Mutational analysis of a nanobody against Nodulation protein L

The nanobody covers a surface of Nodulation protein L made up of helices, neighbouring strands and connecting loops, where charged side chains lie among polar and nonpolar ones. All structures and outcomes here come from computational prediction, and none has been measured in an experiment.

Target sequence: MPLKPLMRIHDPESLARGEREFSAEFRAMSQRVLRATELTSRLNVLPFEDEAGKAALFEQLFGQPLPKRVTIYPPFYTDHGLRLELAERVFINQGCTFLDYAGIRLGAGVMVGPKATFITMSHPVDPGERRLYLTGAPIEVEENVWIGAGATLLPGVRIGRDAVIAAGAVVADDVPAASLVAGPKAAVLRQW

Starting nanobody: QVQLVESGGGLVQAGGSLRLSCAASGFDIEYYKMAWYRQAPGKEREWVAAISVDLDSPKYADSVKGRFTISRDNAKNTVYLQMNSLKPEDTAVYYCYVSLDSTYWGQGTQVTVSA

Predicted structure:
Amino acid sequence: MPLKPLMRIHDPESLARGEREFSAEFRAMSQRVLRATELTSRLNVLPFEDEAGKAALFEQLFGQPLPKRVTIYPPFYTDHGLRLELAERVFINQGCTFLDYAGIRLGAGVMVGPKATFITMSHPVDPGERRLYLTGAPIEVEENVWIGAGATLLPGVRIGRDAVIAAGAVVADDVPAASLVAGPKAAVLRQW
Amino acid sequence: QVQLVESGGGLVQAGGSLRLSCAASGFDIEYYKMAWYRQAPGKEREWVAAISVDLDSPKYADSVKGRFTISRDNAKNTVYLQMNSLKPEDTAVYYCYVSLDSTYWGQGTQVTVSA
């Protein structure tokens, strides 16, 4: 199912006048992207043992303190942060990226392997529309899901309870509960 | 100019209720997570509640779950904290908070709960 329009990039009255001023919502998002980038740039250079410094930056990134027993190992990347909802006991390994403007929810006990990527926003594929609005849909990950290293979750997917996403998988469709999904495995092509 | 102005604090007996308001100006709250914090005398400021952009899942500190409700009215650009079953331990200055291009706090409103 195609992603729905989520946000106009330009003010419609401005476009009607032959101008290209940004919409209020797009300006707000852009302003937040700059703030989130500044915060993650500071977070990602803190010494490992500076727990108070990390906690303070995560609080500003999420607009609230981390929930109980949530662990995030830097480097951590987000272009927003305020729409990433973490339940208790979530674990996020190094190098993960959350493009969370349309919403990301990680259920209790979710484990995220290193360098996983979560994408909730996109552009229209039509070249004539590509710069007119953003599309998007939320990502929802149920309890006790294990997301493998380097996995990519695309907009609008729901991952059922207890599922496993194998390393490097690209998830474009919903995953049933208690399922393992994977992409193609490496194969021997030559020996010498 | 971003401003947050809290109101609705006061003196109340244990078991009573108060409703705090945070009127925001200089930005549209509908695009941001809004939060309440509190600071009791001699203690560090602590988080109380937050409400996400989509009102999907308000979050609460364990000490206030079931007693406090955060809500908002985007048309009035205002966030609320309904505080029920108040305890003396809830006595604090309550602050509205937003993280956007910088961190912004309101001036605070005093809540005092007498035994």
């Amino acid at each position: 199912m195609p992603l729905k329009p989520l946000m106009r990039i330009h003010d419609p009255e401005s476009l009607a006048r032959g101008e290209r001023e940004f919409s209020a919502e797009f300006r707000a998002m852009s302003q937040r992207v700059l703030r989130a980038t500044e915060l993650t740039s500071r977070l990602n250079v803190l010494p490992f043992e500076d727990e108070a410094g990390k906690a303070a930056l995560f609080e500003q990134l999420f607009g609230q303190p981390l929930p109980k027993r949530v662990t995030i190992y830097p480097p951590f990347y987000t272009d927003h942060g305020l729409r990433l909802e973490l339940a208790e006991r979530v674990f996020i390994n190094q190098g993960c990226t959350f493009l969370d403007y349309a919403g990301i929810r990680l259920g209790a006990g979710v484990m995220v392997g290193p360098k996983a990527t979560f994408i909730t926003m996109s552009h229209p594929v039509d070249p004539g529309e590509r710069r007119l609005y953003l599309t998007g849909a939320p990502i929802e990950v149920e309890e006790n899901v294990w997301i493998g290293a380097g996995a990519t979750l695309l907009p609008g997917v729901r991952i059922g309870r207890d599922a496993v996403i194998a390393a490097g998988a690209v998830v474009a469709d919903d995953v049933p509960a208690a399922s393992l999904v994977a992409g193609p495995k490496a194969a021997v092509l030559r020996q010498w | 100019q971003v401003q947050l102005v809290e109101s609705g604090g006061g003196l109340v007996q244990a078991g009573g209720s108060l409703r705090l308001s945070c009127a925001a100006s200089g930005f549209d709250i509908e695009y941001y997570k809004m939060a309440w914090y509190r600071q009791a005398p001699g203690k560090e400021r602590e988080w109380v509640a937050a409400i996400s952009v989509d009102l999907d899942s308000p979050k609460y500190a364990d000490s206030v779950k079931g007693r406090f409700t955060i809500s908002r009215d985007n048309a009035k650009n205002t966030v609320y904290l309904q505080m029920n079953s108040l305890k003396p331990e809830d006595t604090a200055v309550y602050y509205c908070y937003v993280s956007l291009d910088s961190t912004y706090w309101g001036q605070g409103t005093q809540v005092t709960v007498s035994a």

Residues are numbered sequentially along each chain, without an antibody numbering scheme. All mutations are in the binder, and each mutant is made from, and compared with, the running best.

1. The first mutant combines Y32L in CDR1 with S99Q and L100I in CDR3. Binder Y32 hydrogen-bonds to the backbone of target A28, S99 bonds to target R32 and Q60, and L100 only grazes the target. The combination is predicted to be strongly deleterious. No reliable pose emerges; glutamine may be too long for the serine's site, but the three effects cannot be separated.

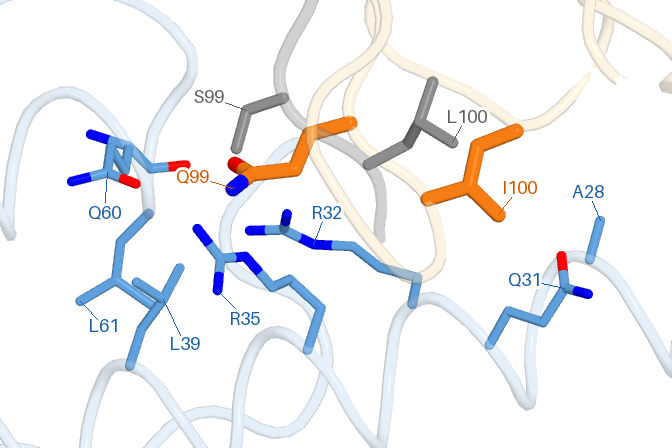
S99Q and L100I near target R32, R35 and Q60, with old side chains gray, new ones orange and target residues blue. Here and below, any dashes link polar atoms that lie close in one sampled model; the discussion ignores those that don't recur across predictions.

2. Y32F removes the hydroxyl from the residue bonded to target A28, while T103E replaces a CDR3 threonine bonded to target Q60. This pair is predicted to be strongly beneficial and becomes the running best. F32 rests against A28, and E103 lies on Q60 while forming a salt bridge with target R35. Reaching that positive charge plausibly helps, although neither mutation is tested alone.

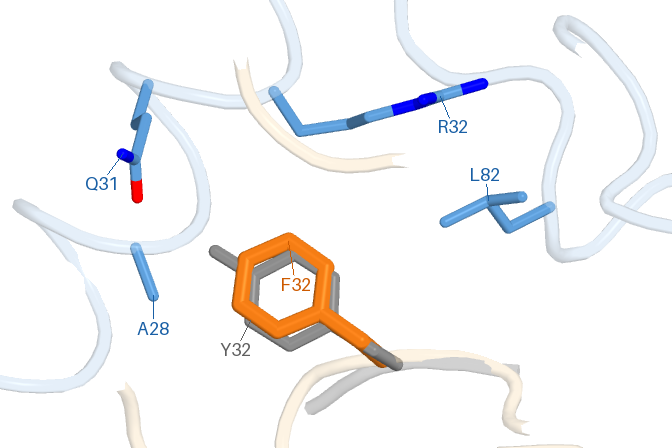
Y32F beside target A28, Q31, R32 and L82.

3. Y97N, S99T and S102P all alter CDR3, where Y97 lies against target G63, S99 bonds to target R32 and Q60, and S102 scarcely reaches target R35. Together they are predicted to be strongly deleterious, and the binder cannot be placed with confidence. Ring loss, branching at position 99 or proline's backbone constraint could each disturb the loop.

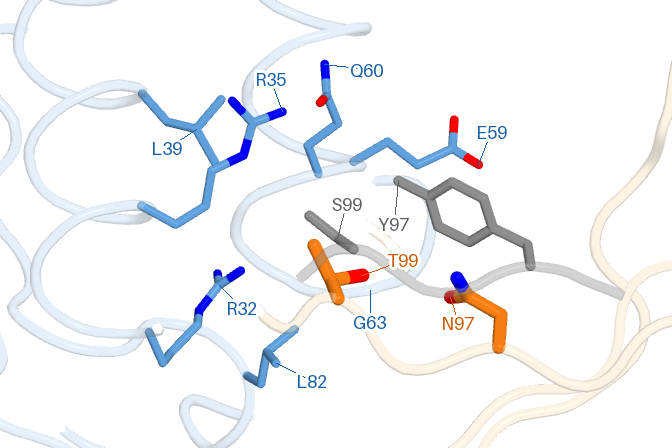
S99T and Y97N near target R32, Q60 and G63.

4. Y31L and K33R in CDR1 accompany V53W in CDR2. Y31 rests on target A24, E25 and A28; K33 bonds to target Q64 and the F62 backbone; V53 touches target R83. The mutant is predicted to be beneficial, and all three mutations are carried forward. R33 adds a bond to the target L84 backbone and a salt bridge with E85, probably helped by guanidinium's multiple donors. W53 spreads across target R83, G103, I104, R105 and P138, and both it and the L31 backbone bond to R83. Binder F32 shifts from target A28 to H80 and L82.

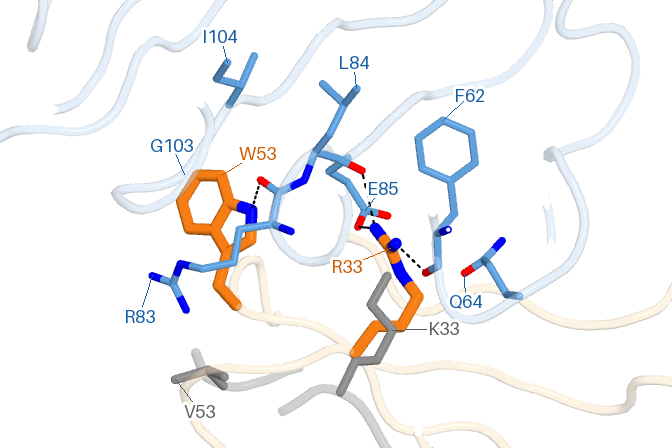
K33R and V53W among target F62, Q64, R83, L84, E85 and G103.

5. F32Y, R33K and W53V restore three starting residues, affecting the ring on target H80 and L82, the arginine's polar network and the tryptophan's broad footprint. The reversion is predicted to be deleterious. K33 still pairs with target E85 but misses the L84 backbone, V53 touches only R83, and Y32 keeps only L82. The shorter reach at positions 33 and 53 is a likely cause.

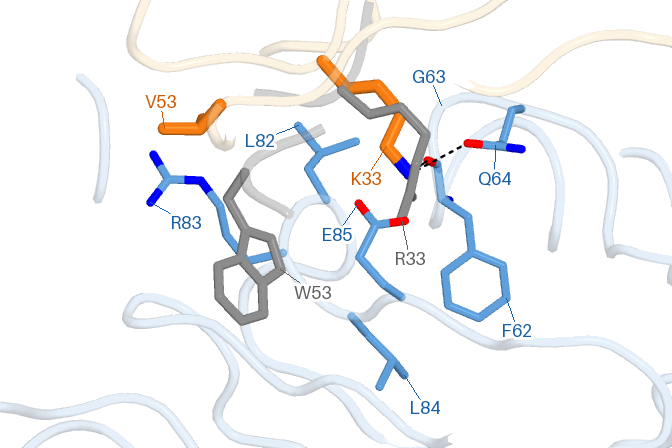
R33K and W53V near target F62, R83, L84 and E85.

6. F32Y is next paired with L100W and E103S. F32 contacts target H80 and L82, the L100 backbone bonds to target R32, and E103 pairs with target R35. The set is predicted to be strongly deleterious. W100 takes over H80 and L82, leaving binder Y32 barely in contact, while S103 loses the salt bridge and binder W53 loses its bond to target R83. The new indole seems to displace existing interactions.

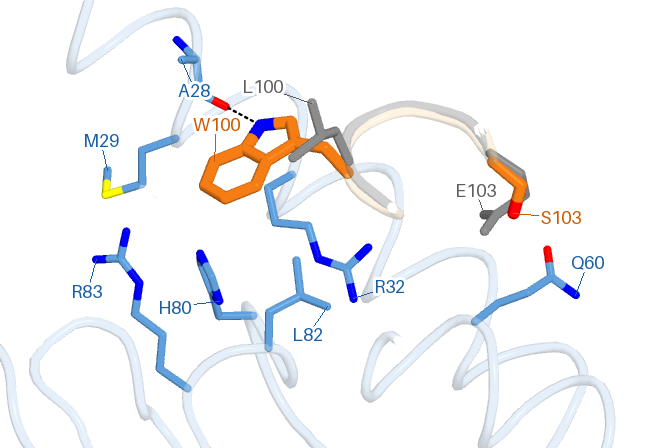
L100W and E103S near target A28, R32, Q60, H80 and L82.

7. L31Q, W53F and S57W change a residue whose backbone bonds to target R83, the tryptophan that also bonds there, and a CDR2 serine against target E85. The result is predicted to be deleterious. Q31 keeps its bond and W57 spreads over target E85, L86, A87 and R105, but F53 only rests on R83 and G103. Phenylalanine lacks the indole's area and NH donor, and bulk at position 57 apparently does not compensate.

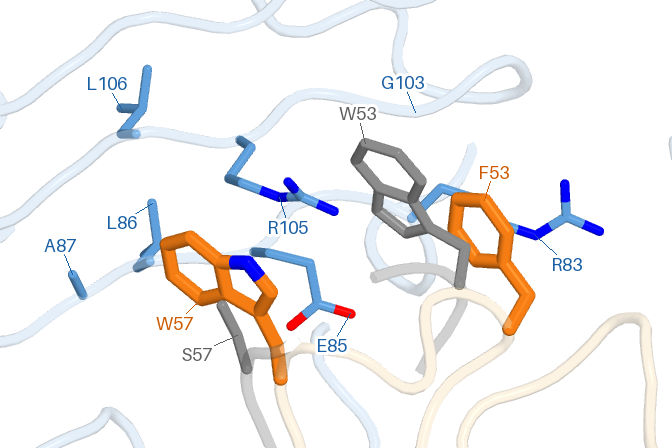
W53F and S57W beside target R83, E85, G103 and R105.

8. L31F and R33K replace the leucine bonded through its backbone to target R83 and the arginine bonded to the target F62 and L84 backbones. This pair is predicted to be deleterious. F31 gains contact with target A24, E25 and A28, but K33 again misses L84. Binder F32 returns to A28 and W53 loses its R83 bond, suggesting a drift toward the earlier arrangement.

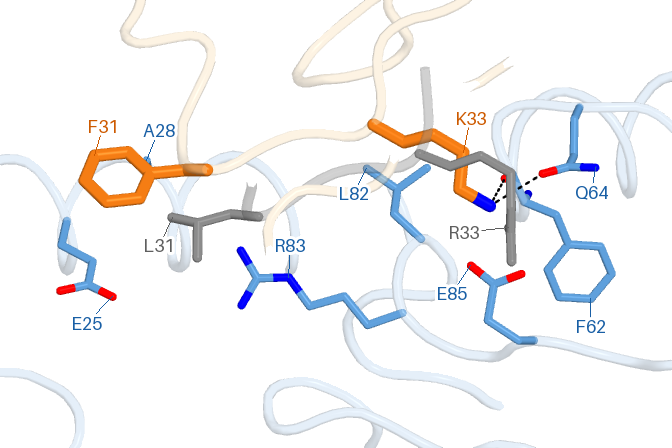
R33K and L31F near target E25, A28, F62, R83 and E85.

9. R33K, D54N and E103S alter residues that form salt bridges with target E85, R105 and R35, respectively. The mutant is predicted to be deleterious. K33 keeps its bridge but not the L84 bond, N54 has no stable contact, and S103 merely hydrogen-bonds to target Q60. Removing two acids that face target arginines probably contributes.

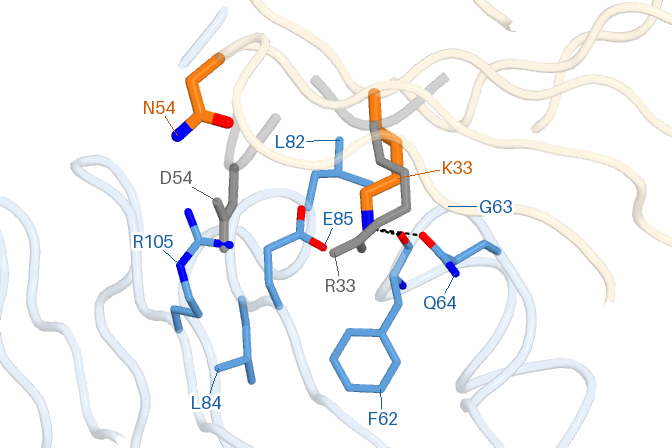
R33K and D54N near target F62, L84, E85 and R105.

10. In the mutant L31K, S52E, Y97F, the replaced residues contact target R83, E85 and G63, respectively, with the CDR2 serine making a hydrogen bond. These mutations are predicted to be strongly deleterious, leaving no dependable pose. Repulsion between binder E52 and target E85 is one possible explanation; K31 also brings positive charge near target R83.

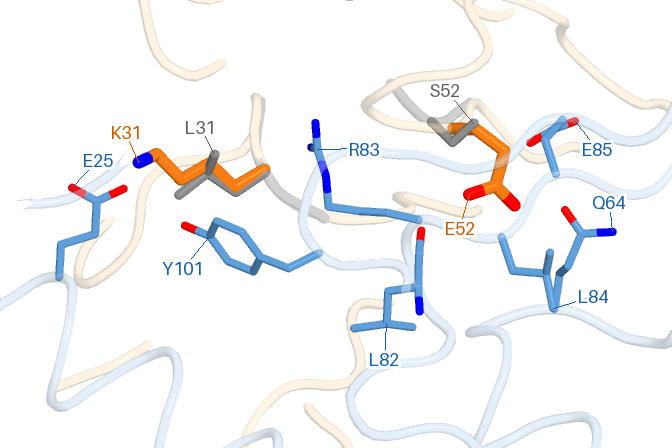
L31K and S52E, overlaid on the earlier design's pose, near target E25, R83 and E85.

11. F32W enlarges the ring on target H80 and L82, S99D replaces the serine bonded to target R32 and Q60, and S102A trims a residue at the edge of target R35. The trio is predicted to be strongly deleterious, and its placement is uncertain. Aspartate might seem suited to the nearby arginines, but it cannot donate a side-chain hydrogen bond to the Q60 backbone as serine can.

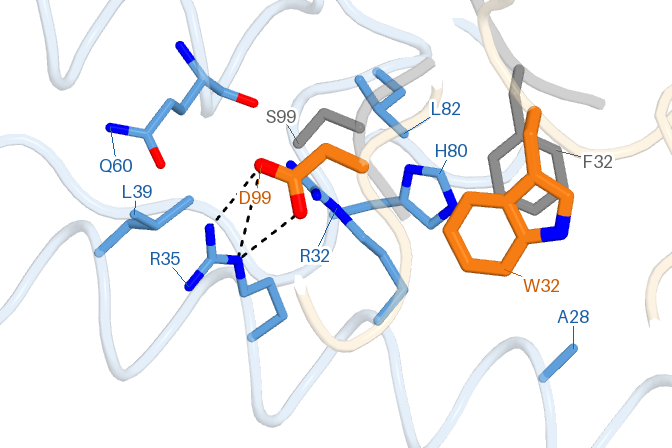
S99D and F32W near target R32, R35, Q60, H80 and L82.

12. S57L, S99K and S102Y enlarge three serines: one against target E85, one bonded to target R32 and Q60, and one grazing target R35. This too is predicted to be strongly deleterious, with no convincing pose. Lysine would put positive charge beside target arginines, though the shared failure of Q, T, D and K at position 99 suggests a more general need for serine's small size and hydroxyl.

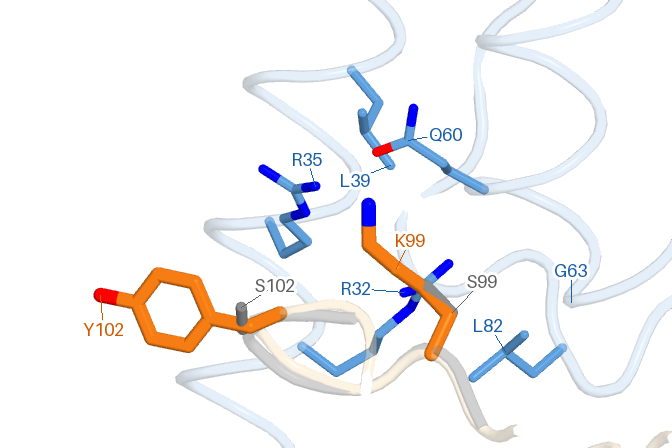
S99K and S102Y, overlaid on the earlier design's pose, near target R32, R35 and Q60.

13. K59N removes a CDR2 lysine that touches target P67, pairs with E85 and bonds to the L86 backbone; E103D shortens the acid contacting target R35 and Q60. The two are predicted to be deleterious. N59 hardly reaches the target, while D103 keeps its salt bridge but leaves Q60. Side-chain length, as well as charge, appears to matter.

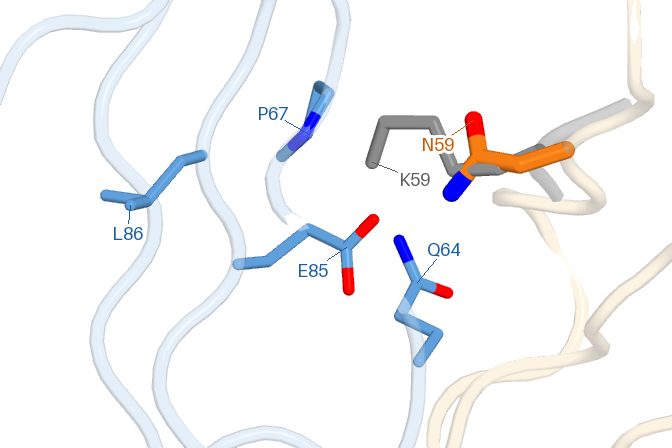
K59N beside target Q64, P67, E85 and L86.

14. F32Y returns with L55G in CDR2 and S102K. F32 lies on target H80 and L82, L55 has no stable contact, and S102 only brushes target R35. The combination is predicted to be beneficial and becomes the running best. The new residues make much the same contacts as the old. Binder S57 gains a bond to target R105, while those from R33 to target Q64 and S52 to target E85 disappear. The contacts do not explain the gain, although glycine might relax CDR2.

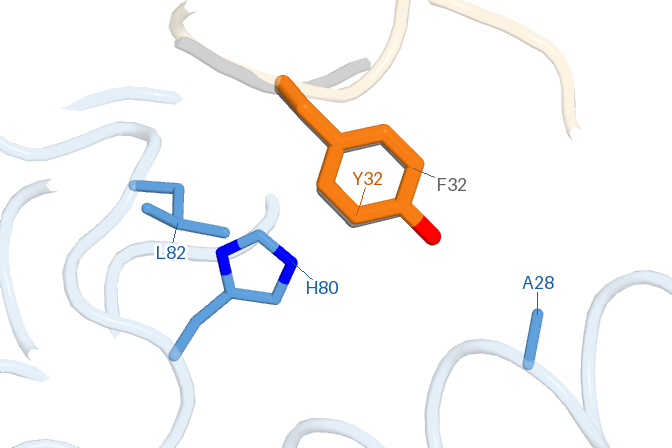
F32Y beside target A28, H80 and L82.

15. L31F, Y97K and L100G replace a leucine now only marginally in contact, the tyrosine on target G63, and the leucine whose backbone bonds to target R32. The mutant is predicted to be strongly deleterious. F31 contacts target R83 and Y101 and G100 keeps its bond, but K97 barely meets the target. Binder S99 loses hydrogen bonds to target R32 and Q60, and E103 loses its salt bridge, suggesting that Y97, L100 or both hold CDR3 in shape.

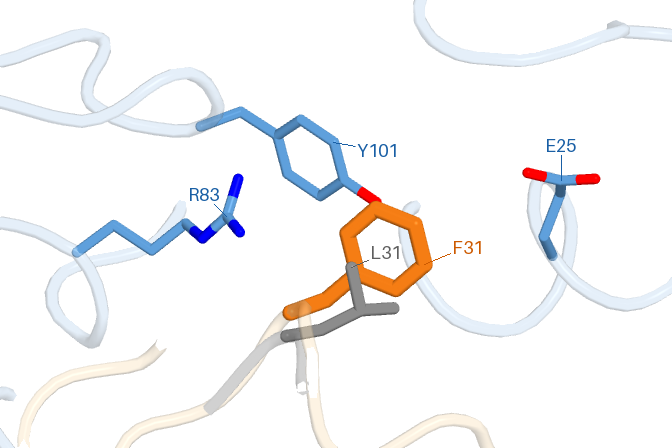
L31F near target E25, R83 and Y101.

Mutant 14 is the best design overall, with a confidently predicted interface and a large predicted improvement over the start. It carries Y31L, K33R, V53W, L55G, S102K and T103E, with tyrosine restored at position 32.

Final nanobody: QVQLVESGGGLVQAGGSLRLSCAASGFDIELYRMAWYRQAPGKEREWVAAISWDGDSPKYADSVKGRFTISRDNAKNTVYLQMNSLKPEDTAVYYCYVSLDKEYWGQGTQVTVSA

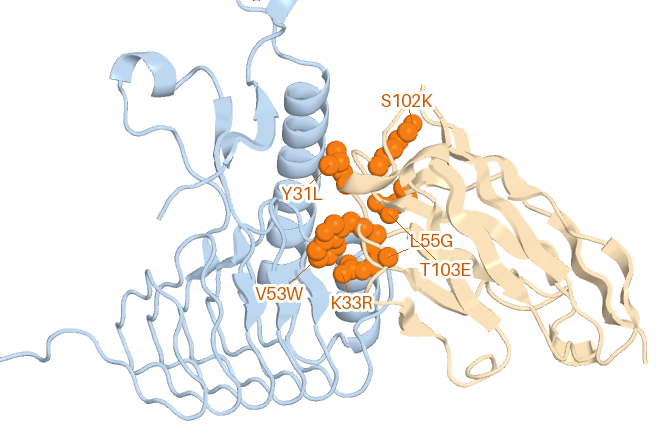
The final complex, with the target pale blue, the binder pale orange and side chains that differ from the start as orange spheres.

Because the mutations always come in groups, preferences at individual positions remain inferences. Around target E85, the predictions favor long basic side chains: binder K59, and R33, which also reaches the target F62 and L84 backbones. They favor tryptophan at binder position 53, across target R83, G103 and R105, and acids opposite target arginines, with D54 facing R105 and E103 facing R35. Phenylalanine or tyrosine at binder position 32 suits target H80 and L82. In CDR3, they favor keeping S99 between target R32 and Q60, supported by Y97 and L100. Framework Y37, on target E59, and W47, on target P65, also contribute contacts but are never varied.

The predictions argue against replacing binder S99 or Y97, shortening the side chains at positions 33, 53, 59 or 103, and placing an acid beside target E85. Nor do they favor bulk for its own sake: mutants with tryptophan at binder position 57 or 100 gain local contacts yet fare worse.